# Editing a minibinder against a small ubiquitin-related modifier

## The target

The target was a small ubiquitin-related modifier (SUMO) from Lophotrochozoa, and the sequence used may be one domain of it. SUMO proteins are small relatives of ubiquitin that cells attach to other proteins to change their behaviour.

Target sequence: MTDKETKDVKPNTDHVNLRVSNQDGSSVTFKIKKHASLKKLMNAYCAREGIDMNAVKFRFDGVPLNPEDTAADLNMEDDDTIDVFQNQTGGGLVEAC

The binder was a three-helix minibinder of 63 residues.

Starting binder sequence: SNPEEESMKFNDALIEILDELSDKQEDIFVNMVMEYLRQNGASDKEMEKYVIKAKKKVIALTQ

Modelled complex:
Amino acid sequence: MTDKETKDVKPNTDHVNLRVSNQDGSSVTFKIKKHASLKKLMNAYCAREGIDMNAVKFRFDGVPLNPEDTAADLNMEDDDTIDVFQNQTGGGLVEAC
Amino acid sequence: SNPEEESMKFNDALIEILDELSDKQEDIFVNMVMEYLRQNGASDKEMEKYVIKAKKKVIALTQ
């Protein structure tokens, strides 16, 4: 009865559920391996949303994500949110200011 | 069925497939899925079925 020798390693301990939230307030959740490249998550999001990877940027805690980063590298936890932004830098609406 | 569960199944299928594919295959696959969704507006349930077909096609095209 020792905690550190228990073999009840759950499948979820090597995975993390991450929310990807867009500017419209919609979110999509992906379950990925903590050591998998976040490129997998970015590709999955773009595929399901019908958007080009080149048209968006991903950020975590306001910091741009690199495709080579992993959830473990960034110490992401379950239900953490990645923000996605379109490369539309404020078109004509922002220009007037 | 529950829309949230159907969305999670689609999301899980995407991650699983992308985990199996090479970088080149991923690019082709993502483009196929993205264009299909744009043209058809398919539900998550329908897309779950489609991505299995898309995976097989990408593998066949790049062997």
């Amino acid at each position: 009865m020792t905690d550190k020798e228990t073999k009840d390693v759950k499948p979820n301990t090597d995975h993390v559920n991450l929310r990807v939230s867009n500017q419209d307030g919609s979110s999509v959740t992906f379950k990925i391996k903590k050591h998998a490249s976040l490129k997998k998550l970015m590709n999955a999001y773009c595929a399901r949303e019908g958007i080009d990877m080149n048209a968006v940027k991903f950020r975590f805690d306001g910091v741009p994500l690199n495709p080579e980063d992993t959830a473990a590298d960034l110490n992401m936890e379950d239900d953490d949110t990645i923000d996605v932004f379109q490369n539309q830098t404020g078109g004509g609406l922002v220009e007037a200011c | 069925s529950n829309p949230e569960e159907e969305s999670m199944k689609f999301n899980d299928a995407l991650i699983e497939i992308l985990d199996e594919l090479s970088d080149k295959q991923e690019d082709i696959f993502v483009n196929m899925v993205m264009e299909y969704l744009r043209q058809n507006g398919a539900s998550d349930k329908e897309m779950e079925k489609y991505v299995i077909k898309a995976k097989k096609k990408v593998i066949a095209l790049t062997q």

Structures and outcomes alike were computed: each verdict below reflects predicted interface quality, not a measured affinity.

## The site

The binder sat across one strand of the target (Val28 to Lys33), the neighbouring helix (Lys39 to Glu49) and the loop after it (Gly50 to Asp52). The surface mixed greasy patches, such as Phe30, Ile32, Ala44 and Ala47, with positive charges, notably Lys33, Lys40 and Arg48.

Binder helix 1 supplied Asn11, Leu14, Ile15 and Leu18 to the centre of the site, and Asp19 formed a salt bridge with target Lys33. Helix 2 added Glu26, Val30, Val33, Met34, Leu37 and Arg38, while Asp44 on helix 3 paired with target Arg48.

## Trial 1: Asp12 to Thr, Glu26 to Tyr, Val33 to Tyr

On helix 1, Asp12 only grazed target Lys31. On helix 2, Glu26 held Lys40 through a salt bridge and Asn43 through a hydrogen bond, and Val33 rested on Ala47. Against the target, the triple variant was predicted to perform far worse than the running best, which stayed unchanged. Tyr26 kept the Asn43 hydrogen bond but lost Lys40, and Tyr33 gained a hydrogen bond to the backbone of Ala47. Nearby, Val30 and Leu37 lost their contacts. Losing the negative charge opposite Lys40 probably hurt, though the edits were not separated.

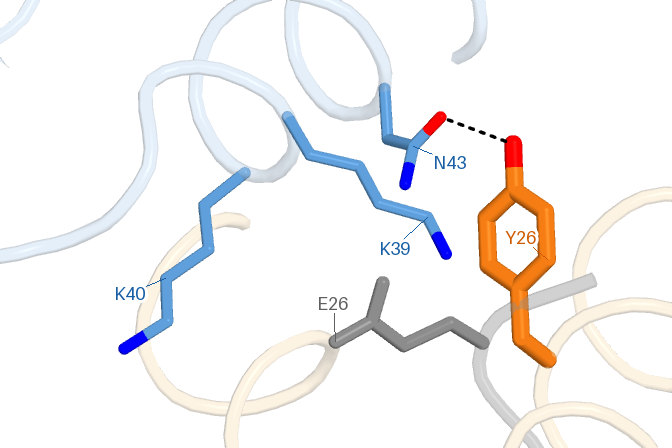
Close-up of Glu26 to Tyr, with the old side chain in gray, the new one in orange and target residues Lys39, Lys40 and Asn43 in blue. Throughout, dashed lines are the polar contacts of just the one model drawn; the discussion ignores those that don't recur across predictions.

## Trial 2: Leu14 to Tyr, Met34 to Gln, Asp44 to Leu

Leu14 lay against target Ala44 and Arg48, Met34 covered Gly50 and Ile51, and Asp44 made its salt bridge with Arg48. Here the three edits together were predicted to lower binding by a large margin, and the running best stayed. Tyr14 shifted to Asn43, Ala44 and Ala47, Gln34 kept only marginal contacts, and Leu44 touched Arg48 without a charge to offer it. The lost salt bridge and the polar replacement for Met34 are both plausible causes.

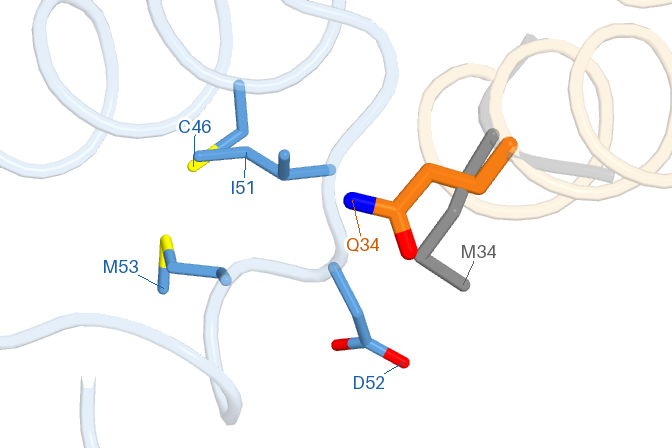
Close-up of Met34 to Gln, the old binder laid onto the new pose, with target residues Cys46, Ile51, Asp52 and Met53.

## Trial 3: Asp19 to Asn, Leu37 to Arg

Asp19, near the end of helix 1, formed the salt bridge with target Lys33, and Leu37 on helix 2 lay against Arg48. Predicted affinity class for the pair: improved, so both edits were carried forward. Asn19 gave up the salt bridge and merely brushed Lys40. Arg37 gained a hydrogen bond to the backbone of Arg48, although it also sat near that residue's matching positive charge. The new hydrogen bond may have helped, but the contacts do not fully explain the gain or show which edit produced it.

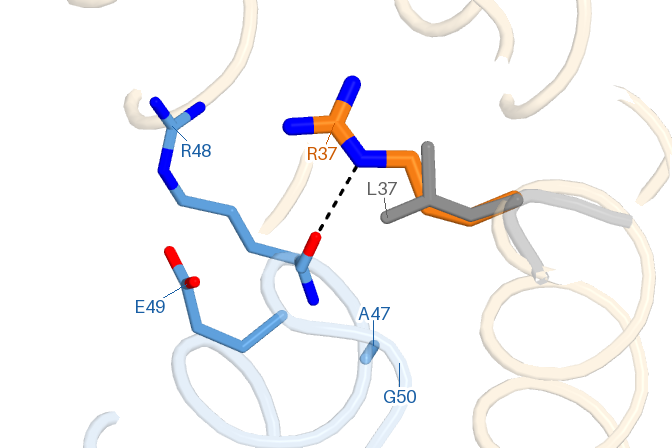
Close-up of Leu37 to Arg, with target residues Ala47, Arg48, Glu49 and Gly50.

## Trial 4: Arg37 to Lys

This single edit swapped one positive side chain for another at the position just changed, where Arg37 bonded to the backbone of target Arg48 while crowding its charge. It was through Arg37 to Lys that the binder was modified, and its affinity for the target was predicted to rise; the edit was carried forward. Lys37 rested against Gly50 instead, while Ile15, Glu26 and Val30 each lost a packing contact. Relief from the repulsion near Arg48 is a reasonable inference, since the contacts otherwise thinned.

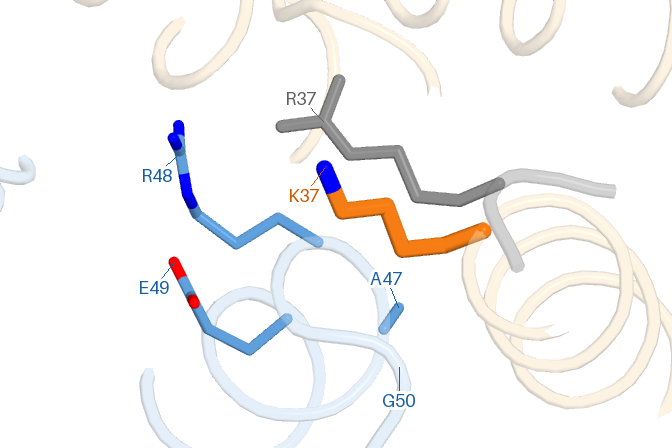
Close-up of Arg37 to Lys, with target residues Ala47, Arg48, Glu49 and Gly50.

## Trial 5: Asn11 to Trp, Ile15 to Trp

Asn11, midway along helix 1, made hydrogen bonds to the backbone of target Thr29 and to Arg48, and lay against Phe30. Ile15 sat on Phe30 and Ile32. The affinity conferred by the double edit was predicted to trail that of the running best by a wide margin, so the running best stayed. Both tryptophans touched more residues, Trp11 reaching Val28 and Ala44 and Trp15 reaching Lys40 and Leu41, but Asn11's hydrogen bonds were gone. Two such bulky rings side by side were probably too much for the site.

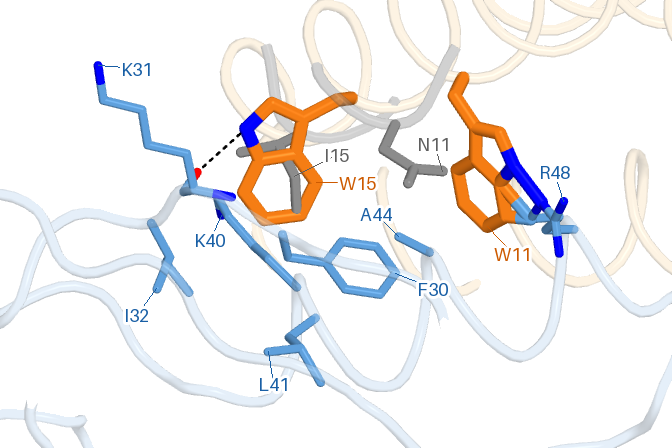
Close-up of Ile15 to Trp and Asn11 to Trp, with target residues Phe30, Lys31, Ile32, Lys40, Leu41, Ala44 and Arg48.

## Trial 6: Asp12 to Asn, Lys37 to Met

Asp12 only grazed target Lys31, and Lys37 rested against Gly50. Against the target, the double variant was predicted to perform worse than the running best, which was kept. Asn12 stayed at the edge of Lys31, while Met37 moved onto Arg48 and Ile15 regained Ala44. Contacts were not obviously poorer; each edit removed a charge, which may matter more here than the touching surfaces suggest.

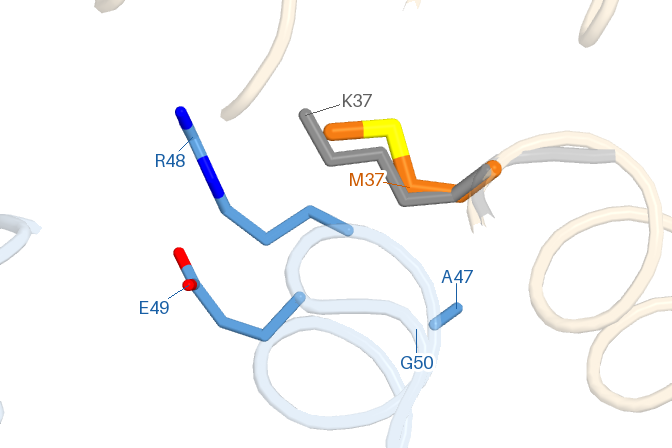
Close-up of Lys37 to Met, with target residues Ala47, Arg48, Glu49 and Gly50.

## Trial 7: Met8 to Ile, Leu18 to Phe

Met8, near the start of helix 1, covered target Thr29. Leu18, further along, lay against Lys40, Asn43 and Ala44, and its backbone hydrogen-bonded to Lys40. Here the two edits were predicted to lower binding strongly, and the running best stayed. Ile8 lost touch with the target, whereas Phe18 reproduced every contact of Leu18. The lost Met8 contact is one likely cost; the extra size of Phe18 may be another.

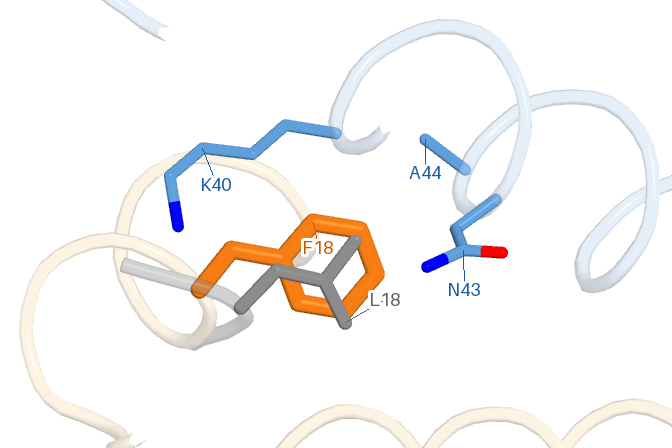
Close-up of Leu18 to Phe, with target residues Lys40, Asn43 and Ala44.

## Trial 8: Lys57 to Ile

Lys57 sat on helix 3, away from the target. Predicted affinity class for this edit: essentially unaltered, and the running best was retained. Ile57 did not reach the target either, which fits the flat result.

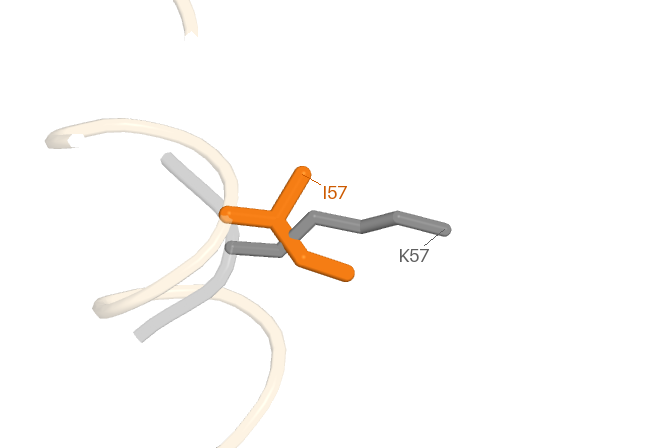
Close-up of Lys57 to Ile, with no target residue close enough to be drawn.

## Trial 9: Ser7 to Val, Leu14 to Ile, Lys37 to Phe

Ser7 sat at the fringe of target Arg48, Leu14 lay on Ala44 and Arg48, and Lys37 rested against Gly50. It was through these three edits that the binder was modified, and its affinity for the target was predicted to fall sharply; the running best stayed. Val7 and Ile14 kept their predecessors' contacts, and Phe37 added Glu49 to Gly50, though Arg38 lost Gly50. These contacts do not account for so large a drop.

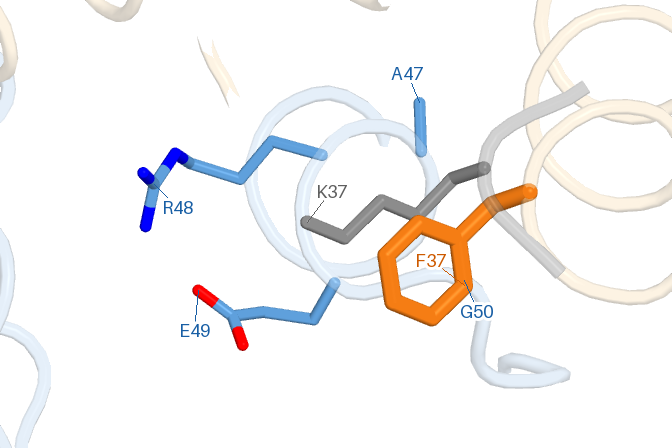
Close-up of Lys37 to Phe, with target residues Ala47, Arg48, Glu49 and Gly50.

## Trial 10: Asn11 to Ser, Glu26 to Arg, Arg38 to Asp

Asn11 supplied its hydrogen bonds to target Arg48 and the Thr29 backbone, Glu26 its salt bridge with Lys40 and hydrogen bond to Asn43, and Arg38 lay against Gly50. The affinity conferred by the triple edit was predicted to trail that of the running best by far, and the running best stayed. The modelled placement was too uncertain for new contacts to be read. Arg26 would have set a positive charge against Lys40, a likely contributor.

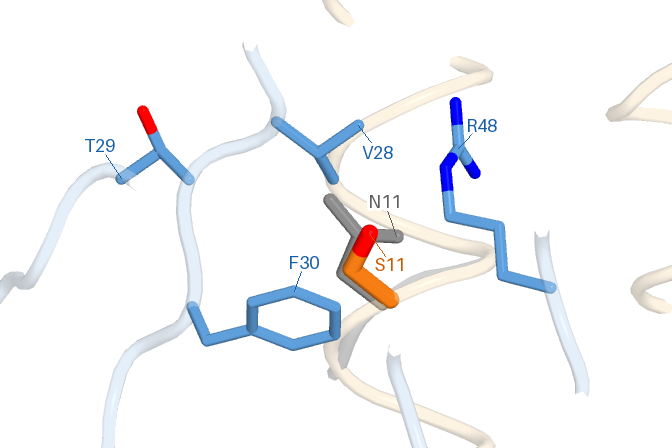
Close-up of Asn11 to Ser, with target residues Val28, Thr29, Phe30 and Arg48.

## Trial 11: Phe10 to Gln, Leu14 to Arg, Leu18 to Val

All three residues were on helix 1: Phe10 lay against target Arg48, Leu14 against Ala44 and Arg48, and Leu18 against Lys40, Asn43 and Ala44. Against the target, the triple variant was predicted to perform far worse than the running best, which remained in place. No dependable docked arrangement emerged. Arg14 would have brought a positive charge towards Arg48 in place of a greasy side chain, probably an unfavourable exchange.

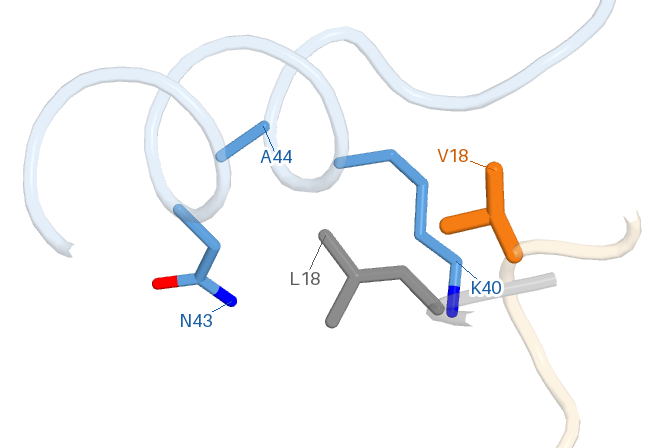
Close-up of Leu18 to Val, the variant laid onto the earlier design's pose, with target residues Lys40, Asn43 and Ala44.

## Trial 12: Leu18 to His, Val33 to Ile

Leu18 filled its place over target Lys40, Asn43 and Ala44, and Val33 rested on Ala47. Here the two edits were predicted to lower binding greatly, leaving the running best as it was. Again the prediction did not settle on a trustworthy pose. Val33 to Ile was a mild change, so the polar histidine is the likelier problem, but the two were not tested apart.

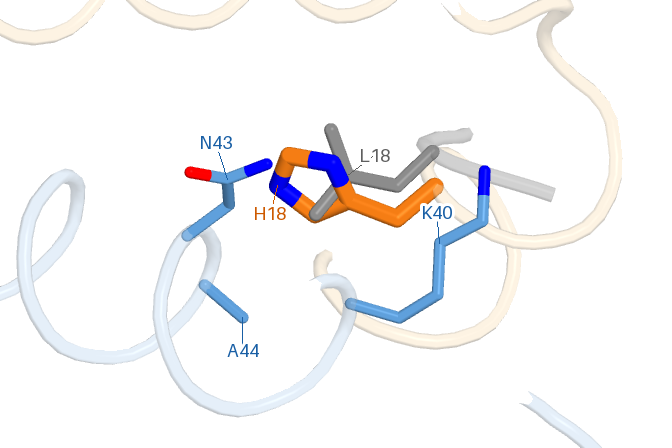
Close-up of Leu18 to His, with target residues Lys40, Asn43 and Ala44.

## Trial 13: Asp12 to Tyr, Leu18 to Trp, Arg38 to Asp

Asp12 sat at the edge of target Lys31, Leu18 covered Lys40, Asn43 and Ala44, and Arg38 lay against Gly50. Predicted affinity class for the three edits: badly compromised, so the running best stayed. Tyr12 made fuller contact with Lys31 and Trp18 kept all of Leu18's contacts, but Asp38 no longer held the target, and Leu14 and Lys37 each lost a contact. The bulk of Trp18 may have disturbed its surroundings.

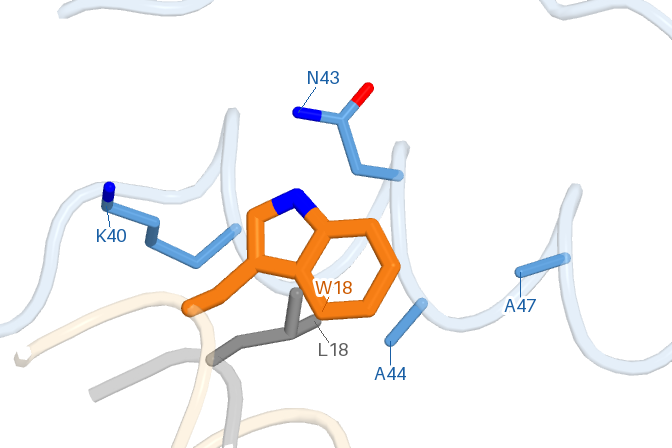
Close-up of Leu18 to Trp, with target residues Lys40, Asn43, Ala44 and Ala47.

## Trial 14: Ser7 to Leu, Leu18 to Glu, Asp44 to Glu

Ser7 brushed target Arg48, Leu18 sat over Lys40, Asn43 and Ala44, and Asp44 held its salt bridge with Arg48. It was through these edits that the binder was modified, and its affinity for the target was predicted to fall; the running best stayed. Glu44 preserved the salt bridge. Glu18 kept Lys40 and Ala44 and gained a hydrogen bond to the Ala44 backbone, but left Asn43, while Leu7 lost the target. A charged side chain in place of greasy Leu18 may have cost more than it returned.

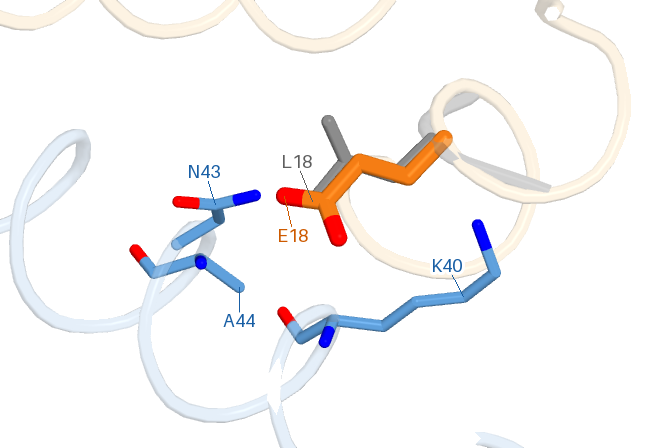
Close-up of Leu18 to Glu, with target residues Lys40, Asn43 and Ala44.

## Trial 15: Phe10 to Leu, Ile15 to Met, Asn19 to Tyr

Phe10 lay against target Arg48, Ile15 covered Phe30 and Ile32, and Asn19 merely brushed Lys40. The affinity conferred by the triple edit was predicted to exceed that of the running best, and all three edits were carried forward. Leu10 kept Arg48, and Met15 extended to Lys40 and Leu41. Tyr19 settled against Lys33, Ala36 and Lys40, with a hydrogen bond to the Lys33 backbone. The broader contact from Met15 and Tyr19 probably helped, though their shares are unknown.

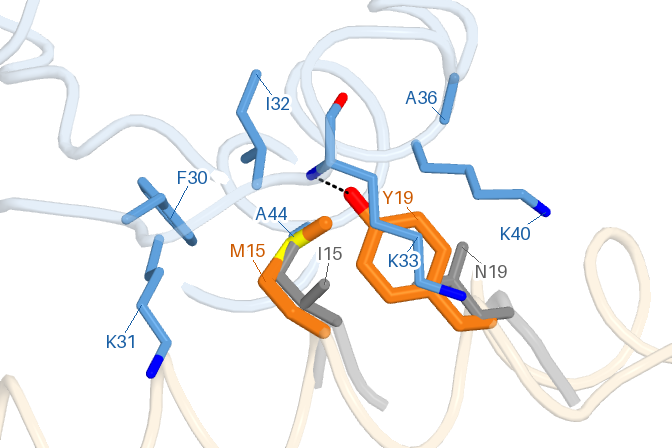
Close-up of Ile15 to Met and Asn19 to Tyr, with target residues Phe30, Lys31, Ile32, Lys33, Ala36, Lys40 and Ala44.

## Trial 16: Asn11 to Tyr

Asn11 hydrogen-bonded to target Arg48 and the Thr29 backbone, and lay against Phe30 and Arg48. Against the target, this single-edit variant was predicted to perform worse than the running best, which stayed. Tyr11 touched Val28, Phe30, Ala44, Tyr45 and Arg48, yet made neither hydrogen bond, and Ser7, Leu14 and Tyr19 each lost a contact. Added surface apparently did not repay the loss of a compact polar side chain.

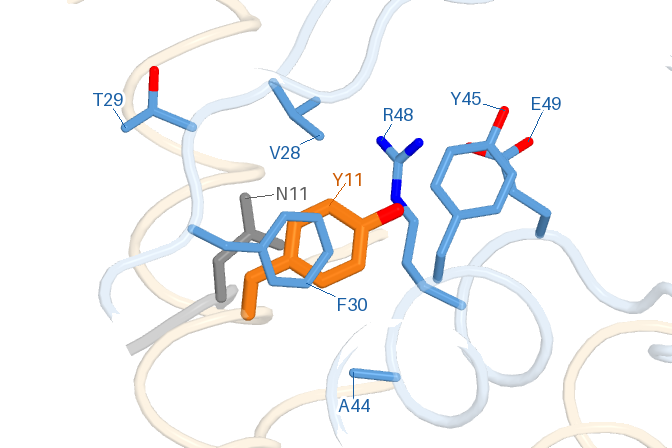
Close-up of Asn11 to Tyr, with target residues Val28, Thr29, Phe30, Ala44, Tyr45, Arg48 and Glu49.

## Trial 17: Leu10 to Asn, Tyr19 to Ile, Asp44 to Gln

Leu10 lay against target Arg48, Tyr19 covered Lys33, Ala36 and Lys40 and bonded to the Lys33 backbone, and Asp44 paired with Arg48. Here the three edits were predicted to lower binding heavily, and the running best stayed. Asn10 lost the target, Ile19 only skimmed Lys40, and Gln44 barely reached Arg48. With a salt bridge and a hydrogen bond both gone, the drop is unsurprising, but no single edit can be blamed.

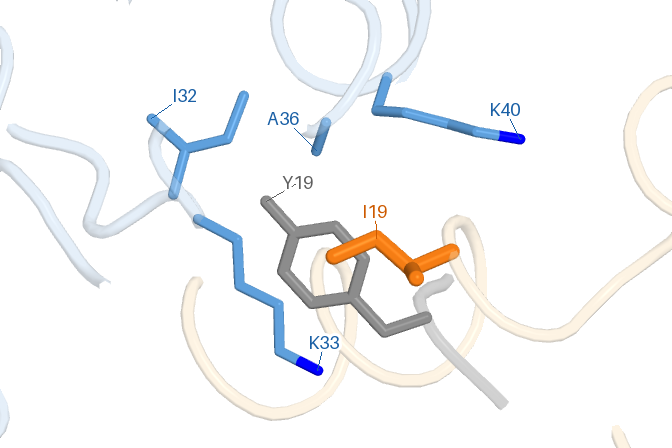
Close-up of Tyr19 to Ile, with target residues Ile32, Lys33, Ala36 and Lys40.

## Trial 18: Glu26 to Lys, Val30 to Asn

Glu26 held target Lys40 by a salt bridge and Asn43 by a hydrogen bond, and Val30 lay against Asn43. Predicted affinity class for the pair: severely compromised, so the running best was kept. Lys26 faced Lys40 with the same charge, Asn30 made only passing contact, and Leu18 lost its hold on Lys40. Charge repulsion at Lys40 is the likeliest reason.

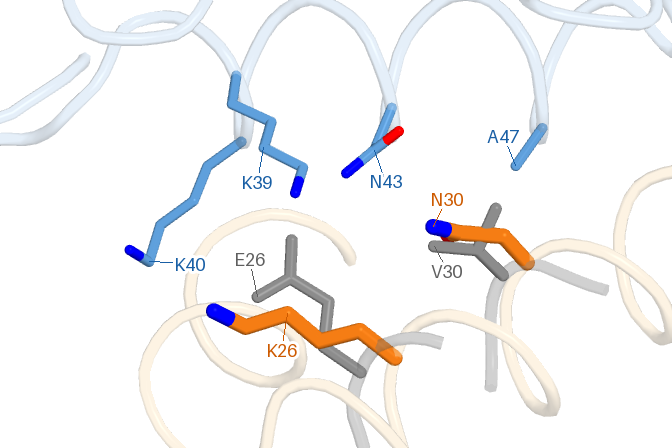
Close-up of Glu26 to Lys and Val30 to Asn, with target residues Lys39, Lys40, Asn43 and Ala47.

## Trial 19: Leu21 to Gln, Val33 to Pro, Lys37 to Arg

Leu21, in the loop after helix 1, skimmed target Lys40; Val33 rested on Ala47, and Lys37 lay against Glu49 and Gly50. It was through these edits that the binder was modified, and its affinity for the target was predicted to fall steeply; the running best stayed. No reliable pose was found. Proline generally disrupts the middle of a helix, so Val33 to Pro is the prime suspect.

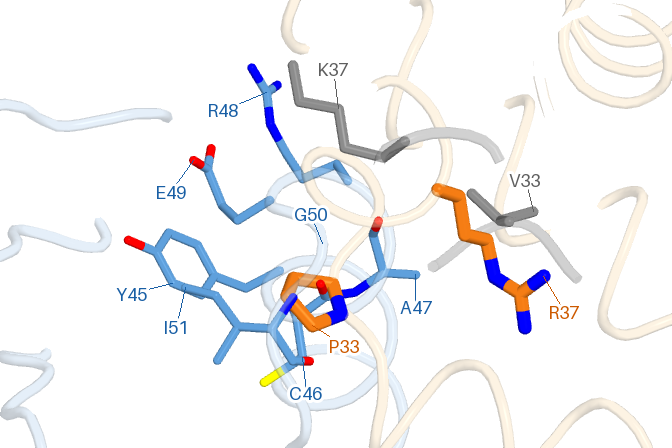
Close-up of Lys37 to Arg and Val33 to Pro, the variant laid onto the earlier design's pose, with target residues Tyr45, Cys46, Ala47, Arg48, Glu49, Gly50 and Ile51.

## The final design

The overall best was the design from trial 15, predicted to be far better than the start. It carried Leu10, Met15, Tyr19 and Lys37.

Final binder sequence: SNPEEESMKLNDALMEILYELSDKQEDIFVNMVMEYKRQNGASDKEMEKYVIKAKKKVIALTQ

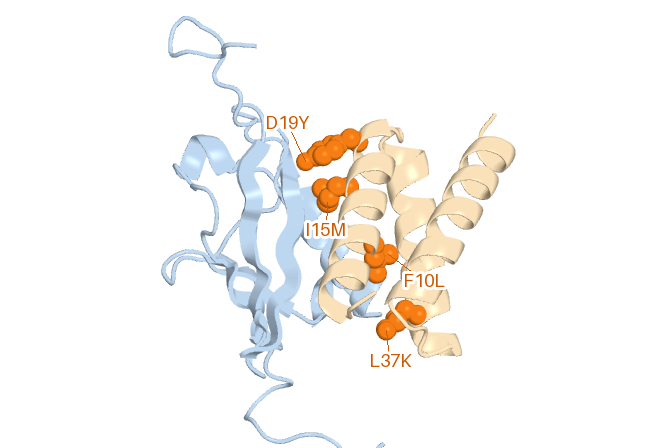
The whole final complex, target in pale blue and binder in pale orange, with the side chains that differ from the start as orange spheres.

## What this target wants from a binder

The predictions favored a compact, mostly greasy helix 1 with polar groups at a few set points. Asn11 was the clearest of these: tyrosine alone was predicted to be worse, and tryptophan and serine appeared only in losing combinations. Leu18 looked just as demanding, since phenylalanine, valine, histidine, tryptophan and glutamate all sat in losing sets, though never alone. At position 15, flexible methionine belonged to a winning set and tryptophan to a losing one. At position 19, tyrosine's reach to Lys33 and Lys40 was part of a gain.

Charge should answer the target's positive residues. Glu26 opposite Lys40 is worth keeping: tyrosine, arginine and lysine there all came with large predicted losses. An acid at position 44 suits Arg48; leucine and glutamine both appeared in heavy losses, while glutamate kept the salt bridge in a set that fell less.

On helix 2, Val30, Val33 and Met34 offered modest greasy contacts, and the predictions favored leaving them alone. At position 37, lysine beat arginine in a direct comparison, while methionine and phenylalanine came only with losses. Arg38 to Asp featured in two large losses, so it too is best avoided, with the doubt that shared edits bring. Position 57, away from the target, appeared free to vary.

The broadest lesson is that more contact did not reliably mean a better prediction: large aromatic rings often touched more of the target and still lost.